# A nanobody against the helical face of a DUF2795 protein

The nanobody covered a mostly helical surface of a DUF2795 domain-containing protein from Nocardioidaceae. Several glutamates lay among small polar and hydrophobic side chains there, with an arginine-bearing loop at one edge.

Target: MPNDTSYDVRTEMLEALISKVGTERFPSSTTLDIIESLLAPEDVPVYAEVLLEHVRTENFPSVSMMRRIQRLA

Starting nanobody: QVQLQESGGGLVQAGGSLRLSCAASGSISSGYMLTWYRQAPGKQREWVATMNSEGDTLYASSVEGRFTLSRDNAKNTVYLQMNSLKPEDTAVYYCNLLLRLRMYWGQGTQVTVSS

Folding the sequences together gives this model.
Amino acid sequence: MPNDTSYDVRTEMLEALISKVGTERFPSSTTLDIIESLLAPEDVPVYAEVLLEHVRTENFPSVSMMRRIQRLA
Amino acid sequence: QVQLQESGGGLVQAGGSLRLSCAASGSISSGYMLTWYRQAPGKQREWVATMNSEGDTLYASSVEGRFTLSRDNAKNTVYLQMNSLKPEDTAVYYCNLLLRLRMYWGQGTQVTVSS
């Protein structure tokens, strides 16, 4: 079978989930866990930037969100 | 390859309005996220607002209620309507597109709000 699949469920799911998280003020931890289970190493910088925007836009950064970002490093 | 072009910046008095455009050169259909950032001289880049391909939006607290995102899918363009502008809104505004897990940046457009 060819290695060039015409459909990539992982990438489609990541795109949809990250897109949803980027427009939610309080993304659910379940959604974030699913994203992180799908990440490849090359996807980490994009996802980390999305999470950092949530931290930067809050007066009181969530400890839970900070721990999540720390685990990506 | 996607290229982004911002337009609509300029000089405006406090209390005035401007509409910024971010036009994509290629078709953007689904799975995208488009974000406006701004950067004033001597400051770090600041997130302003984000829209996804489903039409969901999120705004920074400093602009919520004054700035509104909208889109024209036929033109592959997202708009930032900026009302009740303040001198603090003076910055270069950049659009960023996240599409297929890749980020694309525009060149920026200057917005200057005089008192």
């Amino acid at each position: 079978m060819p290695n060039d699949t015409s459909y990539d469920v992982r990438t489609e799911m990541l795109e949809a989930l990250i897109s949803k998280v980027g427009t939610e003020r309080f993304p659910s931890s379940t959604t974030l866990d699913i994203i992180e289970s799908l990440l490849a190493p090359e996807d980490v910088p994009v996802y980390a930037e999305v999470l950092l925007e949530h931290v930067r836009t809050e007066n009181f950064p969530s400890v839970s969100m900070m721990r999540r970002i720390q685990r990506l490093a | 390859q996607v290229q982004l072009q911002e337009s609509g910046g300029g000089l405006v008095q406090a209390g005035g309005s401007l509409r910024l455009s971010c036009a994509a050169s290629g078709s953007i259909s689904s799975g995208y996220m488009l974000t406006w950032y701004r950067q004033a001289p001597g400051k770090q880049r600041e997130w302003v607002a984000t829209m996804n391909s489903e039409g969901d939006t999120l705004y920074a607290s400093s602009v919520e209620g004054r700035f509104t995102l909208s889109r024209d899918n036929a033109k592959n363009t997202v708009y930032l309507q900026m009302n009740s502008l303040k001198p603090e809104d003076t910055a270069v505004y950049y659009c960023n597109l996240l599409l297929r897990l890749r980020m694309y940046w525009g060149q920026g457009t200057q917005v200057t709000v005089s008192s």

All structures and outcomes here are model predictions, unverified by experiment. Numbering is sequential along each chain, not an antibody scheme. Every swap was in the binder, and each candidate was compared with the parent, the best design up to then.

## 1. D56F + L101F + M103S

Binder Asp56 rested on target Thr23, Leu101 on Leu14 and Glu15, and Met103 on Glu49. This candidate was predicted to be a much weaker binder. It had no reliable pose, so the responsible swap was unclear.

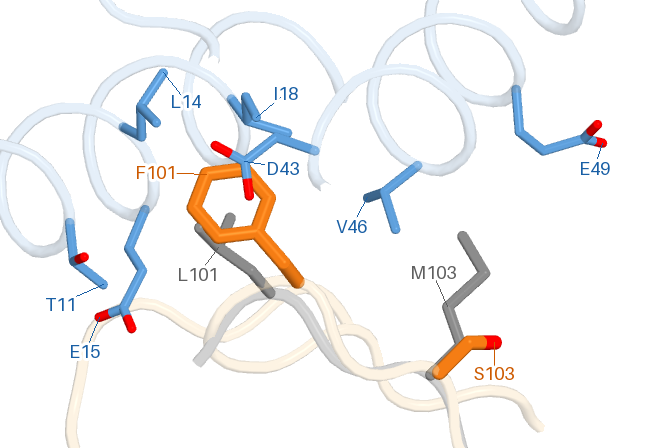
L101F and M103S overlaid on the parent's pose near target Leu14, Glu15 and Glu49, with old side chains gray, new ones orange and target residues blue. In every panel, a dashed line is a polar contact in that particular model; the text follows the consensus of the predictions, so the two can differ.

## 2. Y32M + L98F + L101I

Binder Tyr32 grazed target Ser19, Leu98 met Val46, and Leu101 covered Leu14 and Glu15. Here the swaps lowered predicted binding. The model could not place the candidate confidently; reshaping two CDR3 contacts may have spoiled the fit.

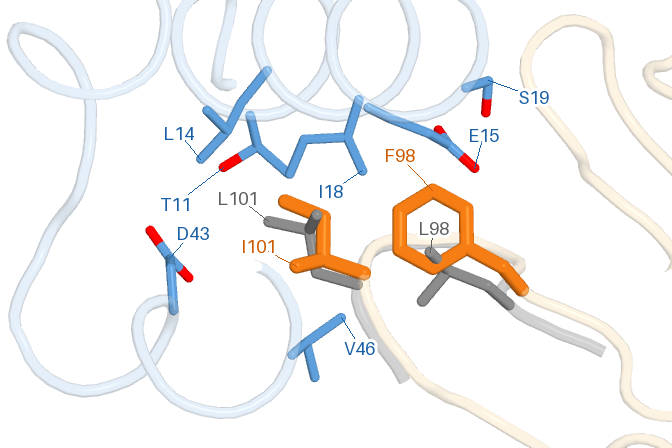
L101I and L98F near target Leu14, Glu15 and Val46.

## 3. T57Y + L101R

Binder Thr57 skimmed target Thr23, while Leu101 lay on Leu14 and Glu15. Predicted binding was sharply down, with no dependable pose. Arginine might suit the nearby acids, but perhaps replaced leucine poorly against target Leu14.

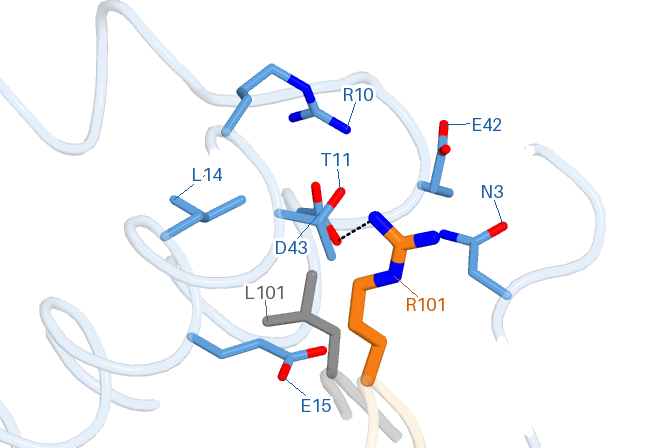
L101R near target Leu14, Glu15 and Asp43.

## 4. M33L + R100H

Binder Met33 lay over target Ser19 and Gly22; Arg100 salt-bridged Glu12, leaned on Glu15 and hydrogen-bonded it through the backbone. Predicted association was favored over the parent, and both swaps were carried forward. Leu33 additionally reached target Ile18, while His100 hydrogen-bonded Glu15 and gave up the salt bridge. Better hydrophobic packing may have outweighed that loss.

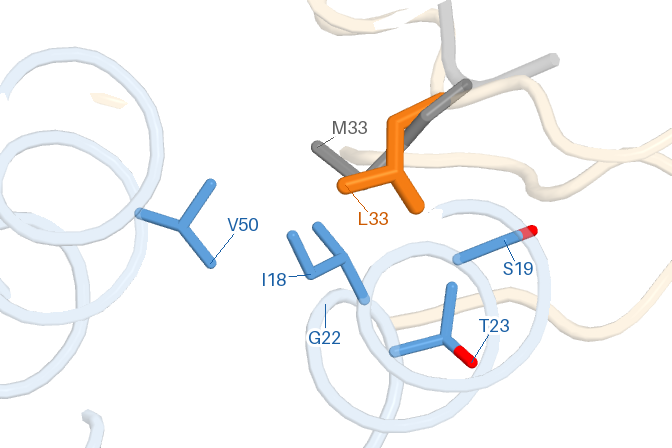
M33L beside target Ile18, Ser19 and Gly22.

## 5. L33A + S53N

Binder Leu33 covered target Ile18, Ser19 and Gly22, and Ser53 brushed Ser19. The candidate was predicted to bind far more weakly. No convincing pose emerged; alanine may have been too short to cover that patch.

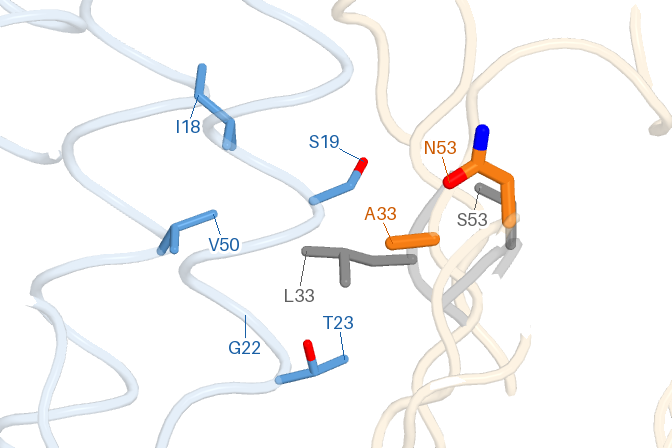
L33A and S53N near target Ile18, Ser19 and Gly22.

## 6. T50S + M51F

Binder Thr50 pressed on target Thr23, which Met51 only grazed. The pair kept predicted binding steady, and the parent stayed. Both new residues made only glancing contact. Binder Tyr32 lost a backbone hydrogen bond to target Ser19 and Leu33 lost Ile18, apparently at little cost.

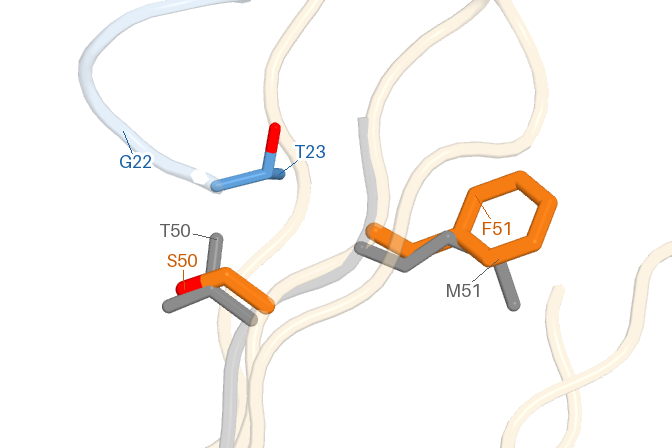
T50S and M51F beside target Gly22 and Thr23.

## 7. G31Y + L33Y

Binder Gly31 hardly met target Glu15 and Ser19, while Leu33 spanned Ile18, Ser19 and Gly22. The prediction had binding down. Tyr31 lay across target Glu12, Glu15 and Ala16, but Tyr33 sat on Gly22 and Val50, leaving Ile18 and Ser19. The ring may have been too bulky for leucine's place.

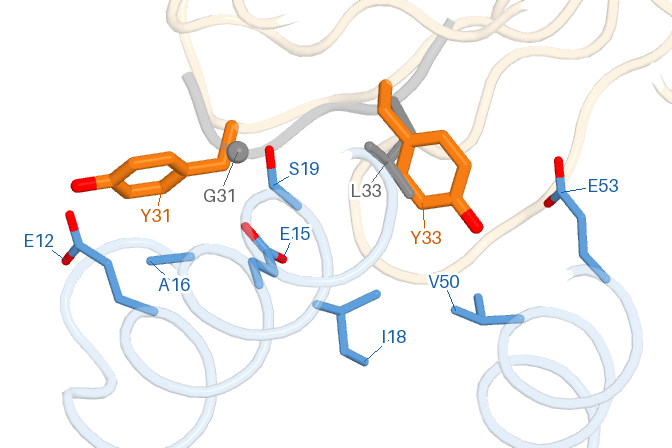
L33Y and G31Y near target Glu15, Ala16, Ile18 and Val50.

## 8. G31S + Y32T + N52T

Binder Gly31 skimmed target Glu15 and Ser19, and Tyr32's backbone hydrogen-bonded Ser19. Asn52 nestled against Ser19 and Thr23, bonding to the former's backbone and to the latter. Modelled association was strongly disfavored, and the pose was uncertain. Threonine probably could not reproduce asparagine's two bonds.

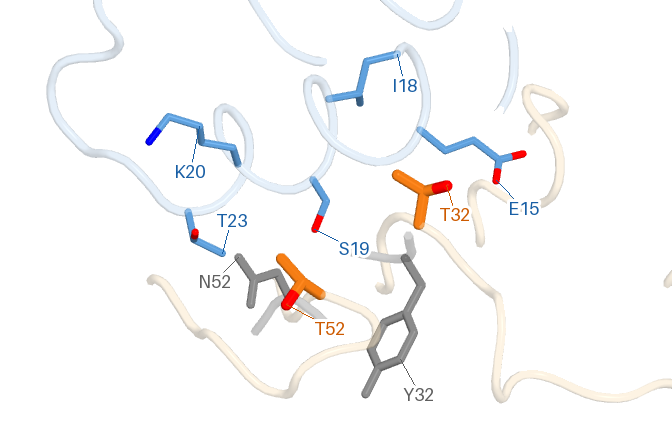
N52T and Y32T near target Ser19 and Thr23.

## 9. N52D + T57I + L101I

Binder Asn52 bridged target Ser19 and Thr23, Thr57 brushed Thr23, and Leu101 met Leu14 and Glu15. This was a far weaker binder in the model, lacking a trustworthy pose. Aspartate cannot donate hydrogen bonds as asparagine does, though L101I could equally have been responsible.

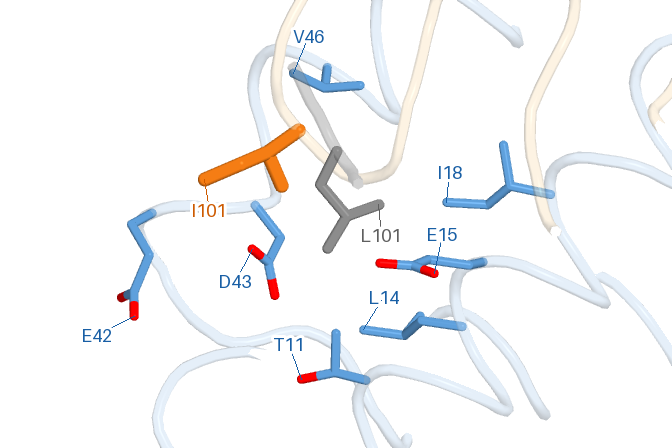
L101I overlaid on the parent's pose near target Leu14 and Glu15.

## 10. G31K + L98I

Binder Gly31 offered little to target Glu15 and Ser19, and Leu98 rested on Val46. These swaps raised predicted binding and made the new parent. Lys31 settled on target Glu15 and Ala16, Ile98 kept Val46, and binder Met103 now reached Val46 too. Positive charge plausibly suited this acidic stretch, although no salt bridge appeared.

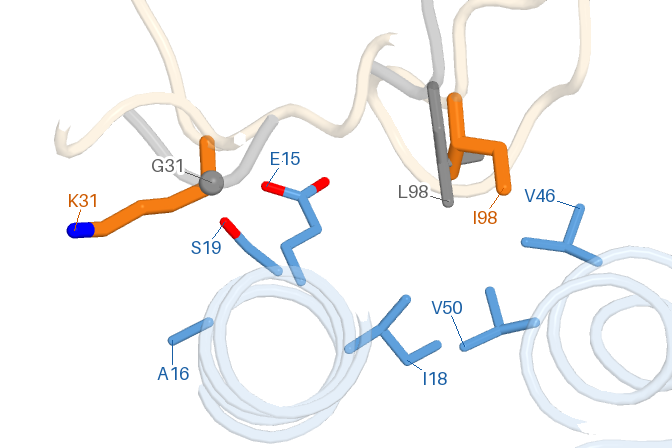
L98I and G31K near target Glu15, Ala16 and Val46.

## 11. S30G + L99I + M103S

Binder Ser30 and Leu99 had no consistent target contact; Met103 lay on Val46 and Glu49. Predicted binding was up, and all three swaps were kept. Ser103 hydrogen-bonded target Glu49, and binder Ser53 gained a bond to Ser19, while His100 lost its bond to Glu15. Gly30 and Ile99 stayed off the target but may have adjusted the loops.

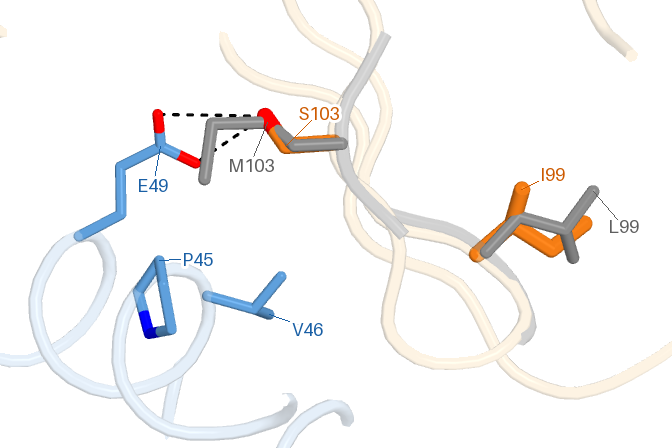
M103S and L99I near target Val46 and Glu49.

## 12. T35N + S103T

Binder Thr35 grazed target Glu53, and Ser103 hydrogen-bonded Glu49. Computed association was on par with the parent, which was retained. Asn35 remained marginal and Thr103 merely brushed target Val46, suggesting that the Glu49 bond was dispensable.

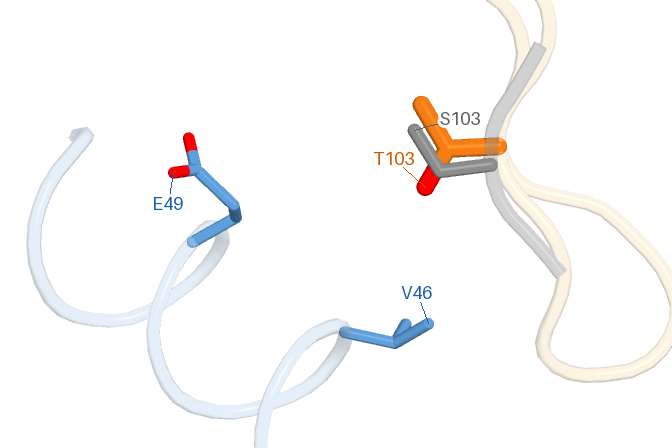
S103T beside target Val46 and Glu49.

## 13. T50S + D56L + Y59L

Binder Thr50 by now hydrogen-bonded target Glu53, Asp56 leaned on Thr23, and Tyr59's backbone bonded Arg25. The candidate was predicted to be neither stronger nor weaker, and was not adopted. Both bonds survived, presumably because serine kept a hydroxyl and the other needed only backbone. Leu56 eased off target Thr23 and binder Leu33 left Ile18 and Ser19, perhaps offset by new packing from Asn52 on Ser19 and Leu58 on Glu24.

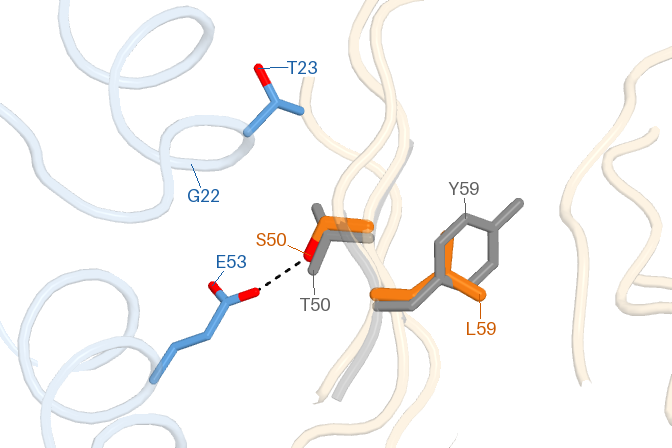
T50S and Y59L with target Thr23 and Glu53.

## 14. Y32V + L58G

Binder Tyr32 bonded target Ser19 through its backbone, and Leu58 covered Thr23 and Arg25. Here predicted binding fell steeply. Val32 and Gly58 kept only faint contact. Hydrogen bonds from binder Trp47 and Thr50 to target Glu53, and from Asn52 to Thr23, disappeared, although binder Arg45 gained a salt bridge to Glu53. Removing leucine's support may have shifted the whole interface.

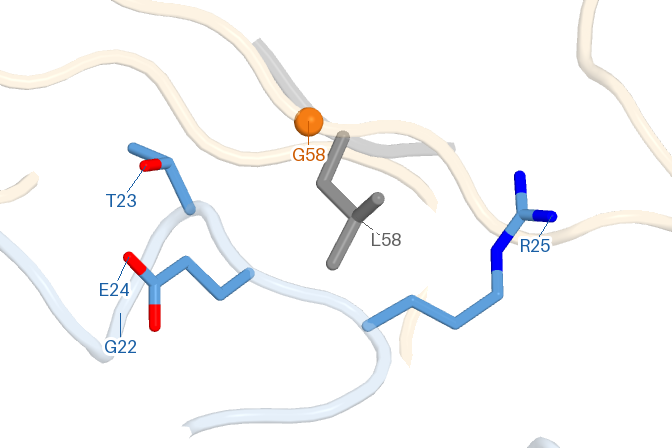
L58G beside target Thr23, Glu24 and Arg25.

## 15. Y59D + R102G + S103M

Binder Tyr59's backbone held target Arg25, Arg102 skimmed Val46, and Ser103 bonded Glu49. Predicted binding was flat, so the parent stood. Gly102 remained peripheral and Met103 lay against target Glu49. Asp59 kept the backbone bond and salt-bridged Arg25, but binder Glu64 lost its own bridge there, probably an even exchange.

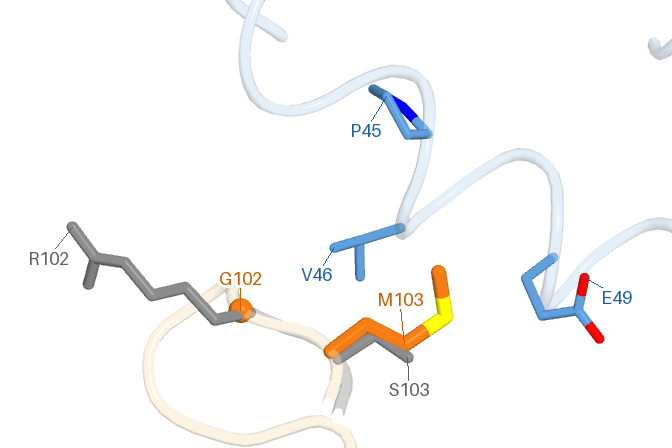
S103M and R102G near target Val46 and Glu49.

## 16. K31E + N96F

Binder Lys31 rested on target Glu15 and Ala16, and Asn96 brushed Glu49. Modelled association was disfavored relative to the parent. Glu31 kept that packing and added a hydrogen bond to target Ser19, while Phe96 made no lasting contact. Binder Arg45 also moved clear of like-charged target Arg56. Repulsion between Glu31 and Glu15, or poorly accommodated phenylalanine, may have outweighed these gains.

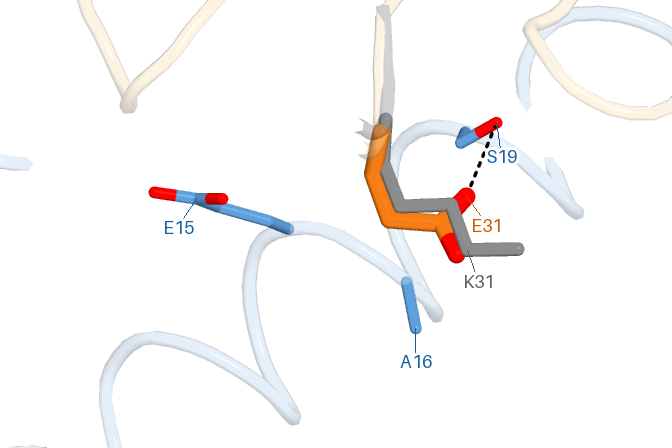
K31E beside target Glu15, Ala16 and Ser19.

## 17. L33M + L34R + H100K

Binder Leu33 covered target Ile18, Ser19 and Gly22, Leu34 had no regular contact, and His100 grazed Glu15. The candidate was predicted to be the weaker binder. Met33 extended to target Val50 and Lys100 remained marginal, but binder Tyr32, Asn52 and Ser53 all lost hydrogen bonds to Ser19. Position 34 usually faces the nanobody core, so arginine may have distorted the loops.

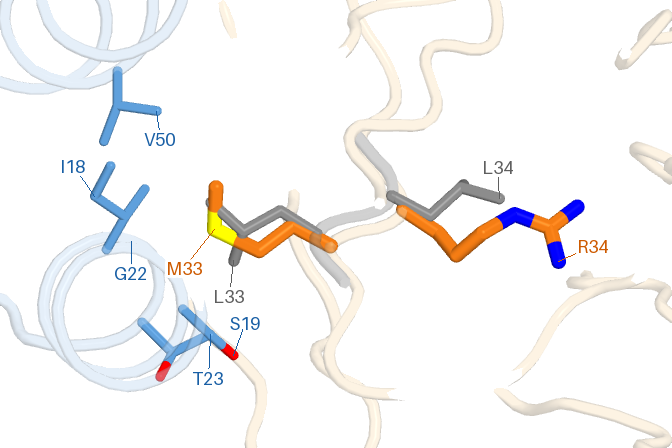
L33M and L34R near target Ile18, Ser19 and Val50.

## What the predictions favor

Candidate 11 was best overall, carrying S30G + G31K + M33L + L98I + L99I + R100H + M103S. It was predicted to bind far better than the starting design, with moderate confidence in its interface.

Final nanobody: QVQLQESGGGLVQAGGSLRLSCAASGSISGKYLLTWYRQAPGKQREWVATMNSEGDTLYASSVEGRFTLSRDNAKNTVYLQMNSLKPEDTAVYYCNLIIHLRSYWGQGTQVTVSS

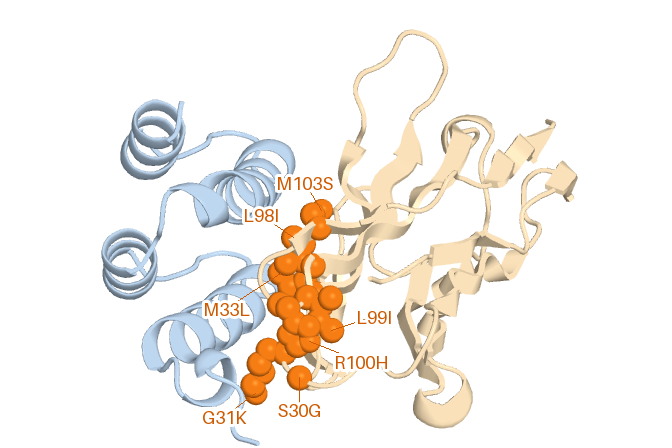
The final complex, with the target pale blue, the binder pale orange and side chains that differ from the start as orange spheres.

The predictions favored aliphatic side chains at binder positions 33, 58, 98 and 101: leucine over target Ile18 and Gly22, leucine on Thr23 and Arg25, isoleucine on Val46, and leucine on Leu14. They also favored hydrogen bonds from binder Asn52 to target Ser19 and Thr23, supported by Tyr32's backbone and Ser53 at Ser19, and from Trp47 and a hydroxyl at 50 to Glu53. Lysine at binder 31 suited the acidic edge, and an acid at 64 or 59 paired with target Arg25. Binder positions 59 and 103 tolerated varied side chains.

Candidates fared worse when they replaced binder Asn52 or Leu101, or placed alanine or tyrosine at 33, glycine at 58, glutamate at 31 or arginine at 34. Because swaps always came in groups, these preferences remain inferences.